# Nanobody substitutions against a deazaflavin-dependent oxidoreductase

The target is a deazaflavin-dependent oxidoreductase of the nitroreductase family, from Actinomycetes. The site combines helices and loops near its N-terminus with a strand, a central loop and a helix near its C-terminus.

Target sequence: MPVSWKERNAEIIADFRKNGGKISPGINAILAQVEVVLITMKGAKSGAQYVVPLTCFPLEEGDFFVVASAGGAPRTPSWYHNLKAHPDVLIERGIERYPAVATLVEDPTERAHLYAQTTRVRSEFADYERKAGRLIPVFIVRRKPERDAN

Starting nanobody: QVQLVESGGGLVQAGGSLRLSCAASGFTSKPPIEGWYRQAPGKEREFVAAIIVSTGKTYYADSVKGRFTISRDNAKNTVYLQMNSLKPEDTAVYYCAVDGGDEGGGTAWQLYWGQGTQVTVSS

Here is the predicted structure of the unmutated complex.
């Protein structure tokens, strides 16, 4: 009995919000092992809002990056195009909600350096790039200054 | 085509044991997560146990921790639930489940369920 990704994401989002930003093992045992964020983004062409749960890869000063690996799928996930078109996003992390900017890492050396760090969280990310047959995009997400947050 | 076949259910007295098996076939690659869920009459389906195939890390619902053990046989593509010290409250239909994909966010998740096996624990 397959479940659509839309139904699956709705279950993950509900669990995240119910449990203070943590994913229950009964929902997904792998996401239960990592820090997850919810990113609310605009659709690239539709302008509709989408809430996307992603593995959070922490950086200094509360910044983090996310990777468009899609578990090693050969096609880049559609949320990549959303973030490129509409980089201003809303972040849910733990119990916090704040505005942020997602910036695509364009320098190939920096992209590779950041992507390599994903294996500290889960070693499977090393395989995702090879399985995908494409370079995996990396976005750095930075909280907006308080003036812009109002 | 994906198939999950549970077996090992039955009637057992309180304090007894059962071992459930789930044979999985038809997957092009191993599912990253295998698990057991249960549903008692008039209740929602609830989580029992899960195992991450790549690491062997396990999780249990509080109600079964210390009494139930999830394990797998890699050669047979079979996952097991050893249920010890059974209580009448453990009476339910037990479902095997596998979950494909694991990134979250925009990736199709393929969650598959078996047909279930009845476990009845008499007092």
């Amino acid at each position: 009995m397959p479940v659509s990704w839309k139904e699956r994401n709705a279950e993950i989002i509900a669990d995240f919000r119910k449990n203070g930003g943590k994913i229950s093992p009964g929902i997904n045992a792998i996401l239960a092992q990592v820090e997850v964020v919810l990113i609310t983004m605009k659709g690239a062409k539709s302008g509709a809002q989408y809430v996307v749960p992603l593995t959070c890869f922490p950086l200094e000063e509360g910044d983090f990056f996310v990777v468009a690996s899609a578990g090693g799928a050969p096609r880049t996930p559609s949320w990549y195009h959303n973030l490129k078109a509409h980089p201003d996003v809303l972040i849910e992390r733990g119990i916090e909600r704040y505005p942020a900017v997602a910036t695509l890492v364009e320098d190939p050396t920096e992209r590779a350096h950041l992507y390599a760090q994903t294996t500290r969280v889960r070693s499977e990310f090393a395989d995702y790039e090879r399985k995908a047959g494409r370079l995996i995009p990396v976005f750095i997400v930075r909280r907006k200054p308080e003036r812009d947050a109002n | 085509q994906v198939q999950l076949v549970e077996s090992g259910g039955g009637l057992v007295q309180a304090g007894g044991s059962l071992r459930l098996s789930c044979a999985a076939s038809g997957f092009t690659s191993k599912p990253p997560i295998e698990g057991w869920y249960r549903q008692a009459p008039g209740k929602e389906r609830e989580f029992v146990a899960a195992i991450i195939v790549s690491t062997g890390k396990t999780y249990y619902a509080d109600s079964v921790k210390g009494r139930f053990t999830i394990s797998r046989d890699n050669a047979k593509n079979t996952v097991y639930l050893q249920m010890n010290s059974l209580k009448p409250e453990d009476t339910a239909v037990y479902y095997c489940a596998v979950d494909g994909g694991d990134e979250g966010g925009g990736t199709a998740w393929q969650l598959y369920w078996g047909q279930g096996t009845q476990v009845t624990v008499s007092s």

Every structure and binding outcome here comes from computation rather than measurement. Residues are numbered sequentially along each chain, not by an antibody scheme, and all substitutions are in the binder.

## I52V/Y59T

Problem: Should I expect I52V/Y59T to leave binding intact, or change it?

Solution: Expect a large change for the worse. Both CDR2 side chains shrink: V52 no longer reaches target Q33, and T59 keeps target P25 but loses A29. Binder D99 and W109 also lose target N28. The smaller residues probably cover this surface too thinly.

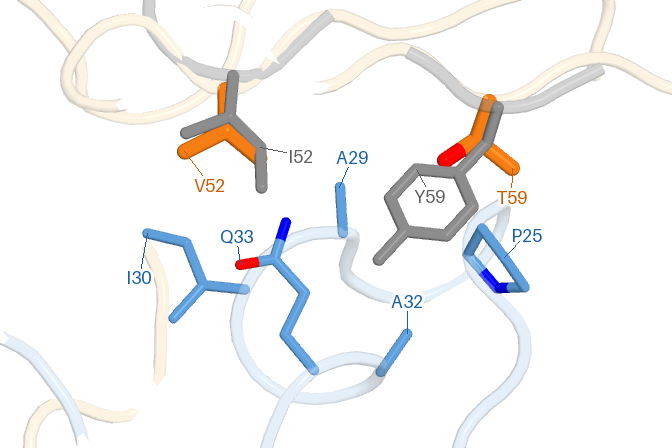
I52V/Y59T near target P25, A29, I30 and Q33, with old side chains gray, new ones orange and target residues blue. Throughout, dashed lines are the polar contacts of just the one model drawn; the discussion ignores those that don't recur across predictions.

## P32R/I33L/L111I

Problem: Is P32R/I33L/L111I predicted to be the better binder?

Solution: No, it is predicted to be far worse. In the starting binder, I33 in CDR1 rests against target N28, A29 and I30, P32 grazes target I30, and L111 in CDR3 meets target V3. The mutant cannot be placed reliably, so contacts cannot identify the cause.

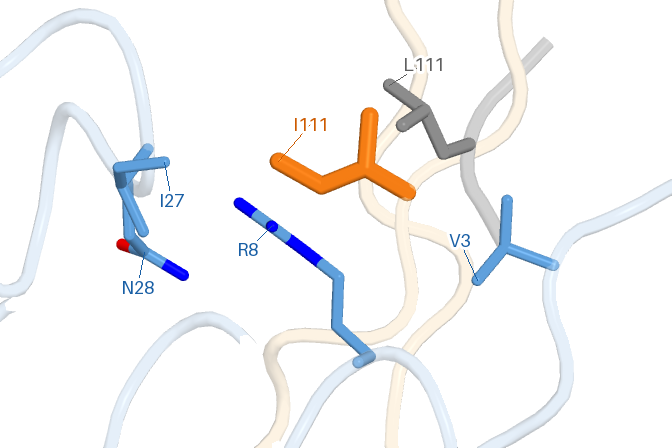
L111I near target V3, R8, I27 and N28.

## E103V/W109Q/L111I

Problem: Is predicted binding preserved, improved or reduced following E103V/W109Q/L111I?

Solution: Preserved, and the starting design is kept. In CDR3, V103 trades a hydrogen bond to target S69 and contact with F125 for packing against L31. Binder W109 lies against target R8, I12, N28 and L31, whereas Q109 only brushes R8. Binder I111 still meets target V3. The tryptophan's broad contact appears dispensable in this combination.

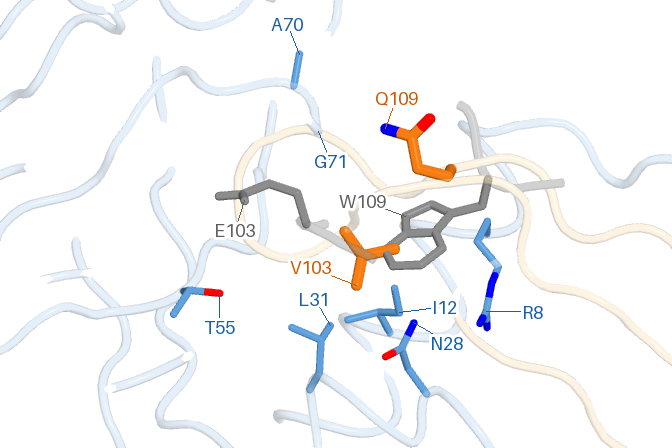
E103V/W109Q near target R8, I12, N28 and L31.

## P32L/E103L

Problem: Would P32L/E103L be preferred over the best design so far?

Solution: No, the starting design is predicted to bind better. Binder L32 sits more fully against target I30 than proline does, but L103 loses target S69 and F125 without finding a stable partner, and the pose shifts. Losing the glutamate is an incomplete explanation, since the previous mutant tolerates that.

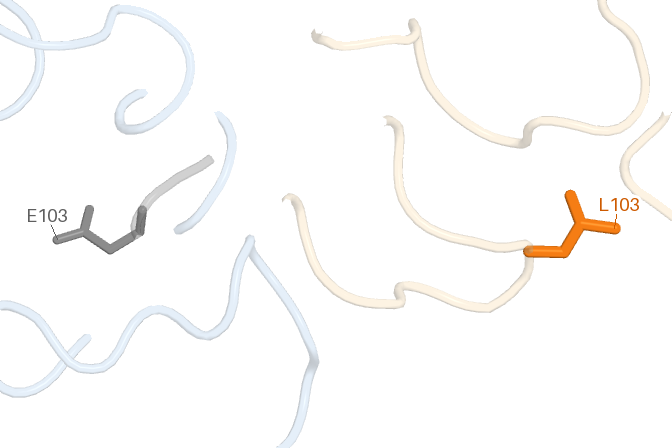
E103L, with the old binder superimposed on the new pose.

## I33L/Y59K/T107R

Problem: Should I expect I33L/Y59K/T107R to change binding?

Solution: Yes, expect much weaker binding. The substitutions reshape binder I33, replace the aromatic ring lying against target P25 and A29, and put a long cation where T107 skims target W5 and A70. No dependable pose emerges to show which matters.

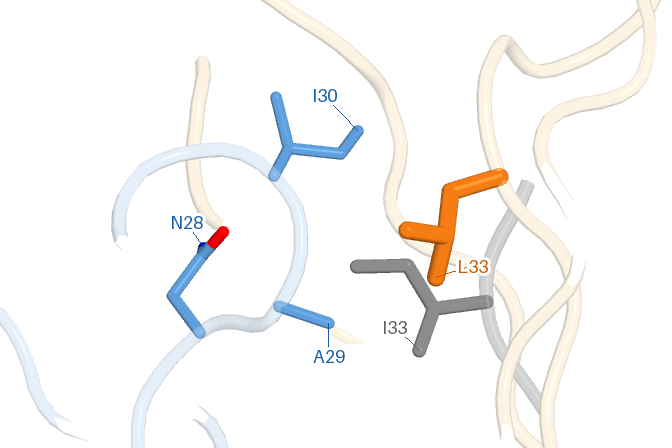
I33L beside target N28, A29 and I30.

## S54D/D102E/L111I

Problem: Is S54D/D102E/L111I predicted to be the better binder?

Solution: No, it is predicted to be worse. In CDR2, S54 hydrogen-bonds to target E124, whereas D54 brings two negative charges together. In CDR3, the longer E102 still touches target Y128 but loses the hydrogen bond to it and the salt bridge to target R122. These costs plausibly outweigh binder I111's new backbone hydrogen bond with target V3.

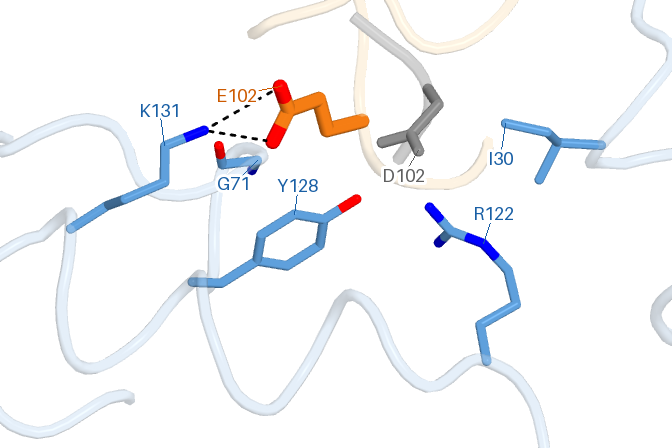
D102E near target R122, Y128 and K131.

## T55N/A108N/L111R

Problem: Is predicted binding preserved, improved or reduced following T55N/A108N/L111R?

Solution: Greatly improved, making this the best design so far. In a shifted pose, binder R111 keeps leucine's contact with target V3, pairs backbones with it, and hydrogen-bonds to the backbone of target G26 and I27. This may offset lying against target R8, another positive charge. Binder N108 settles against target W5, which alanine only grazes, while N55 begins to brush target Q33 and E124. No substitution can be credited alone.

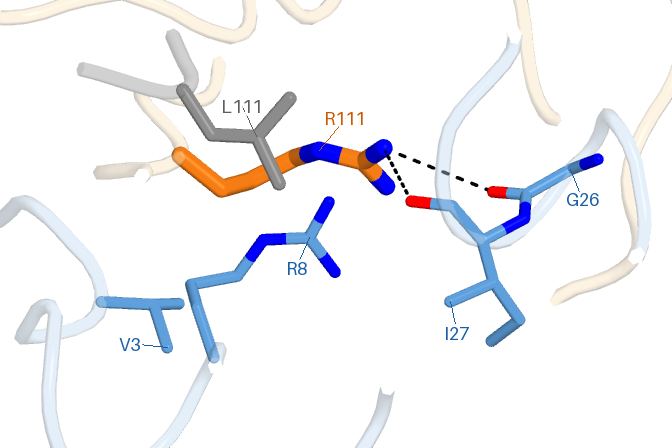
L111R among target V3, R8, G26 and I27.

## I52S/D99Y

Problem: Would I52S/D99Y be preferred over the best design so far?

Solution: No, its predicted binding is far weaker. Serine removes the hydrophobic bulk covering target A29, I30 and Q33, and tyrosine cannot reproduce the salt bridge from CDR3 to target R8. Either loss could matter, but the mutant's placement is too uncertain to tell.

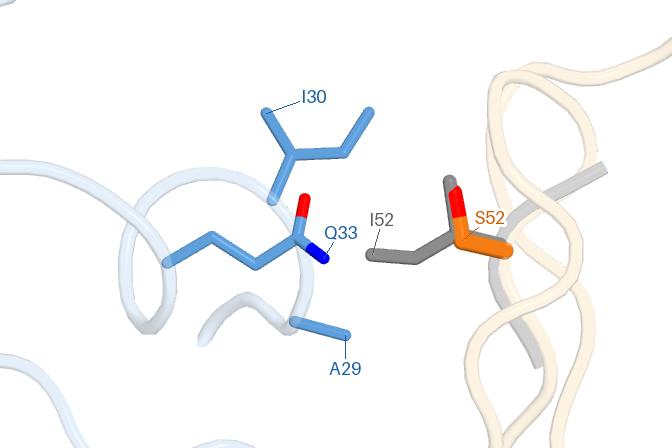
I52S overlaid on the earlier design's pose, near target A29, I30 and Q33.

## P32R/W109M

Problem: Should I expect P32R/W109M to leave binding intact, or change it?

Solution: Expect a change for the better, and both substitutions carry forward. Binder R32 keeps contact with target I30 and adds a hydrogen bond to Y128, despite the nearby positive charge of target R122. Binder M109 gives up tryptophan's packing against target I12, N28 and I30 for light contacts. That may let CDR3 settle differently, as T107 now meets target L31 and P53, and Q110 meets target S4. Given the earlier P32R mutant, the accompanying residues evidently matter.

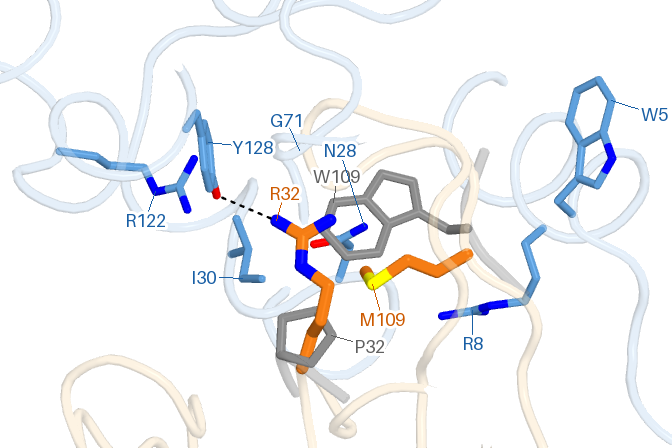
P32R/W109M near target N28, I30, R122 and Y128.

## I33R/Y59V/Y112S

Problem: Is I33R/Y59V/Y112S predicted to be the better binder?

Solution: No, it is predicted to be far worse. A charged residue replaces the isoleucine against target N28, A29 and I30, and the rings covering target P25, A29 and P2 disappear. Lost hydrophobic packing is a reasonable guess, with no trustworthy pose to confirm it.

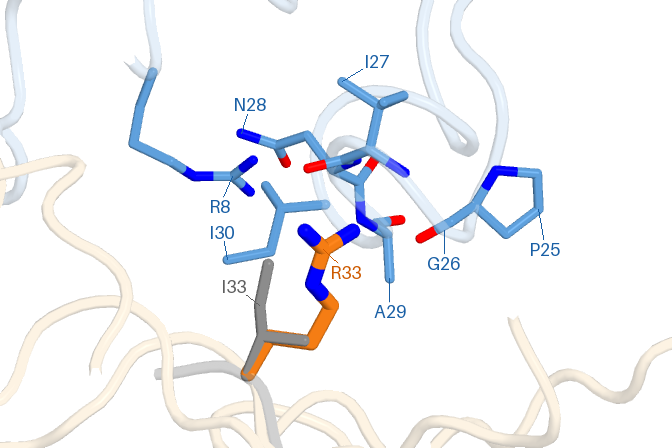
I33R overlaid on the earlier design's pose, near target N28, A29 and I30.

## G105D/T107N

Problem: Is predicted binding preserved, improved or reduced following G105D/T107N?

Solution: Improved, so this becomes the best design so far. In CDR3, G105 makes only glancing contacts, whereas D105 forms a salt bridge with target R122, hydrogen-bonds to Y128 and rests against G71. Binder N107 exchanges packing against target L31 and P53 for a hydrogen bond to the P53 backbone, and the backbone of binder N108 gains one to target N9. Together, these polar pairings probably explain the gain.

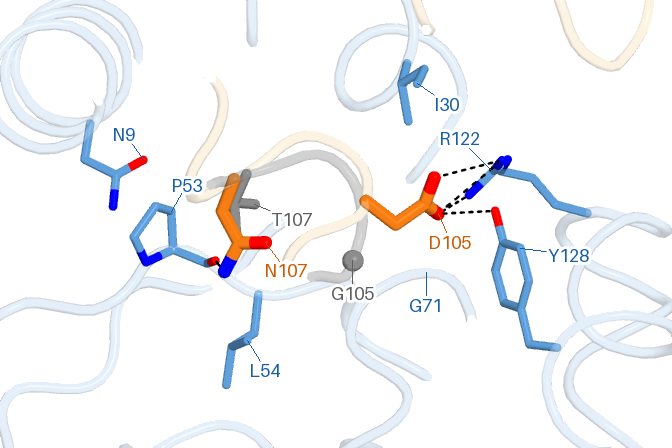
G105D/T107N near target P53, G71, R122 and Y128.

## I33L/G100P/Y112I

Problem: Would I33L/G100P/Y112I be preferred over the best design so far?

Solution: No, it is modelled to bind far less well. Binder L33 and I112 keep their predecessors' partners, and position 100 in CDR3 still has no lasting contact. Yet the pose shifts: binder N55 loses hydrogen bonds to target Q33 and E124, and binder D105 loses its salt bridge to target R122. Proline may constrain the loop, though its effect is not isolated.

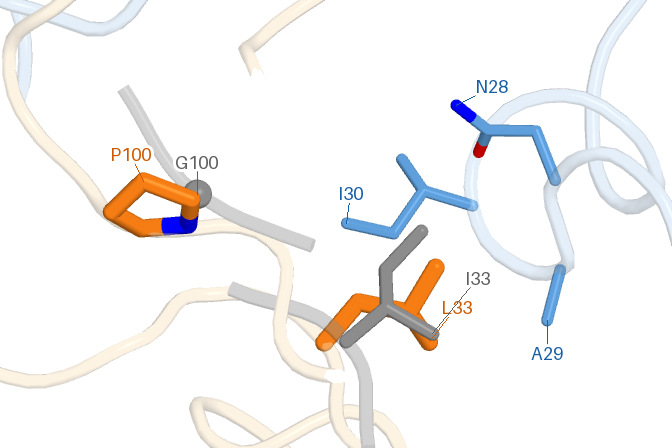
I33L/G100P with target N28, A29 and I30.

## G104D/Y112R

Problem: Should I expect G104D/Y112R to change binding?

Solution: Yes, expect weaker binding. Binder R112 still meets target P2, while the faint contacts of position 104 move from target A70 and G71 to W5 and A73. Neighbouring binder D105 loses its hold on target R122 and Y128, suggesting that glycine's flexibility may help position it.

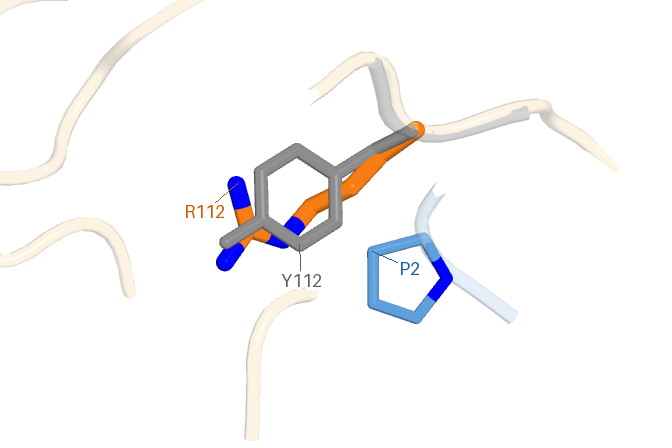
Y112R beside target P2.

## N55R/Y59R/G106F

Problem: Is N55R/Y59R/G106F predicted to be the better binder?

Solution: No, it is predicted to be worse. Binder R55 trades hydrogen bonds to target Q33 and E124 for one to S123 and a salt bridge with D127. Binder R59 loses target A29, and F106 touches target I30 but gives up glycine's backbone hydrogen bond to target N28. Binder D105 again loses target R122 and Y128, and the new contacts apparently do not compensate.

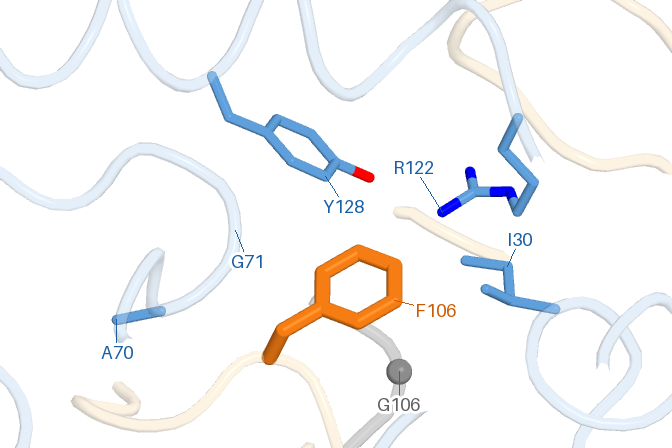
G106F near target I30, R122 and Y128, with the old binder superimposed on the new pose.

## R32Y/M109L/R111H

Problem: Is predicted binding preserved, improved or reduced following R32Y/M109L/R111H?

Solution: Greatly reduced. The binder adopts a different pose. Its Y32 replaces arginine's now light contacts with hydrogen bonds to the backbone of target A70 and G71, and its L109 lies against target L31, P53 and L54. Binder H111 hydrogen-bonds to target N28 but loses arginine's links to V3, R8 and G26, which may matter more than the gains.

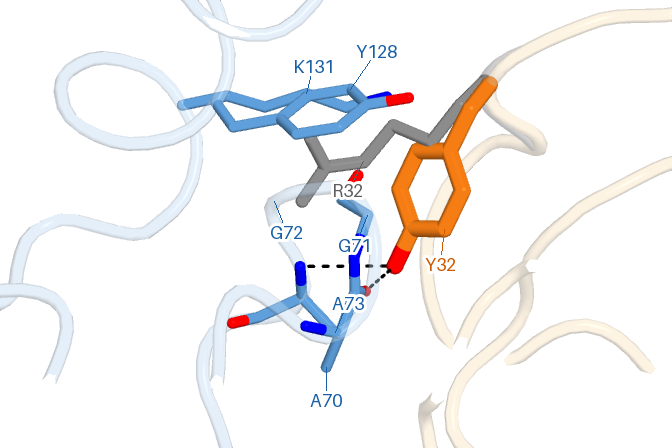
R32Y near target A70, G71, Y128 and K131, with the old binder superimposed on the new pose.

## P32R/T55N/G105D/T107N/A108N/W109M/L111R

The best design overall carries these substitutions. Its interface is confidently modelled, and it is predicted to bind far better than the start.

Final nanobody: QVQLVESGGGLVQAGGSLRLSCAASGFTSKPRIEGWYRQAPGKEREFVAAIIVSNGKTYYADSVKGRFTISRDNAKNTVYLQMNSLKPEDTAVYYCAVDGGDEGDGNNMQRYWGQGTQVTVSS

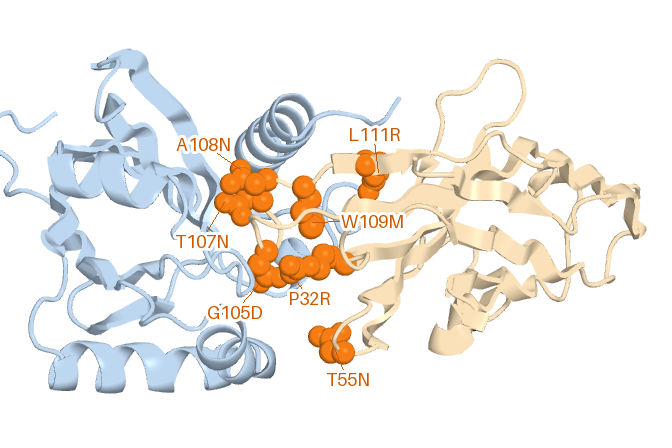
The final complex, with the target pale blue, the binder pale orange and substituted side chains as orange spheres.

The predictions favor hydrophobic cover over target P25, A29 and I30, supplied by binder I33, I52 and Y59. Around it, they favor small neutral polar residues at binder 54 and 55 facing target E124, and aspartates at binder 99 and 105 facing target R8 and R122. In CDR3, N107 and R111 hydrogen-bond to target backbone and N108 meets target W5 and N9, while position 109 need not be aromatic.

The predictions disfavor mutants that shrink or reshape the hydrophobic patch, put an acid beside target E124, or replace binder glycines 100, 104 or 106. Because every mutant combines substitutions, these preferences for individual positions remain inferences.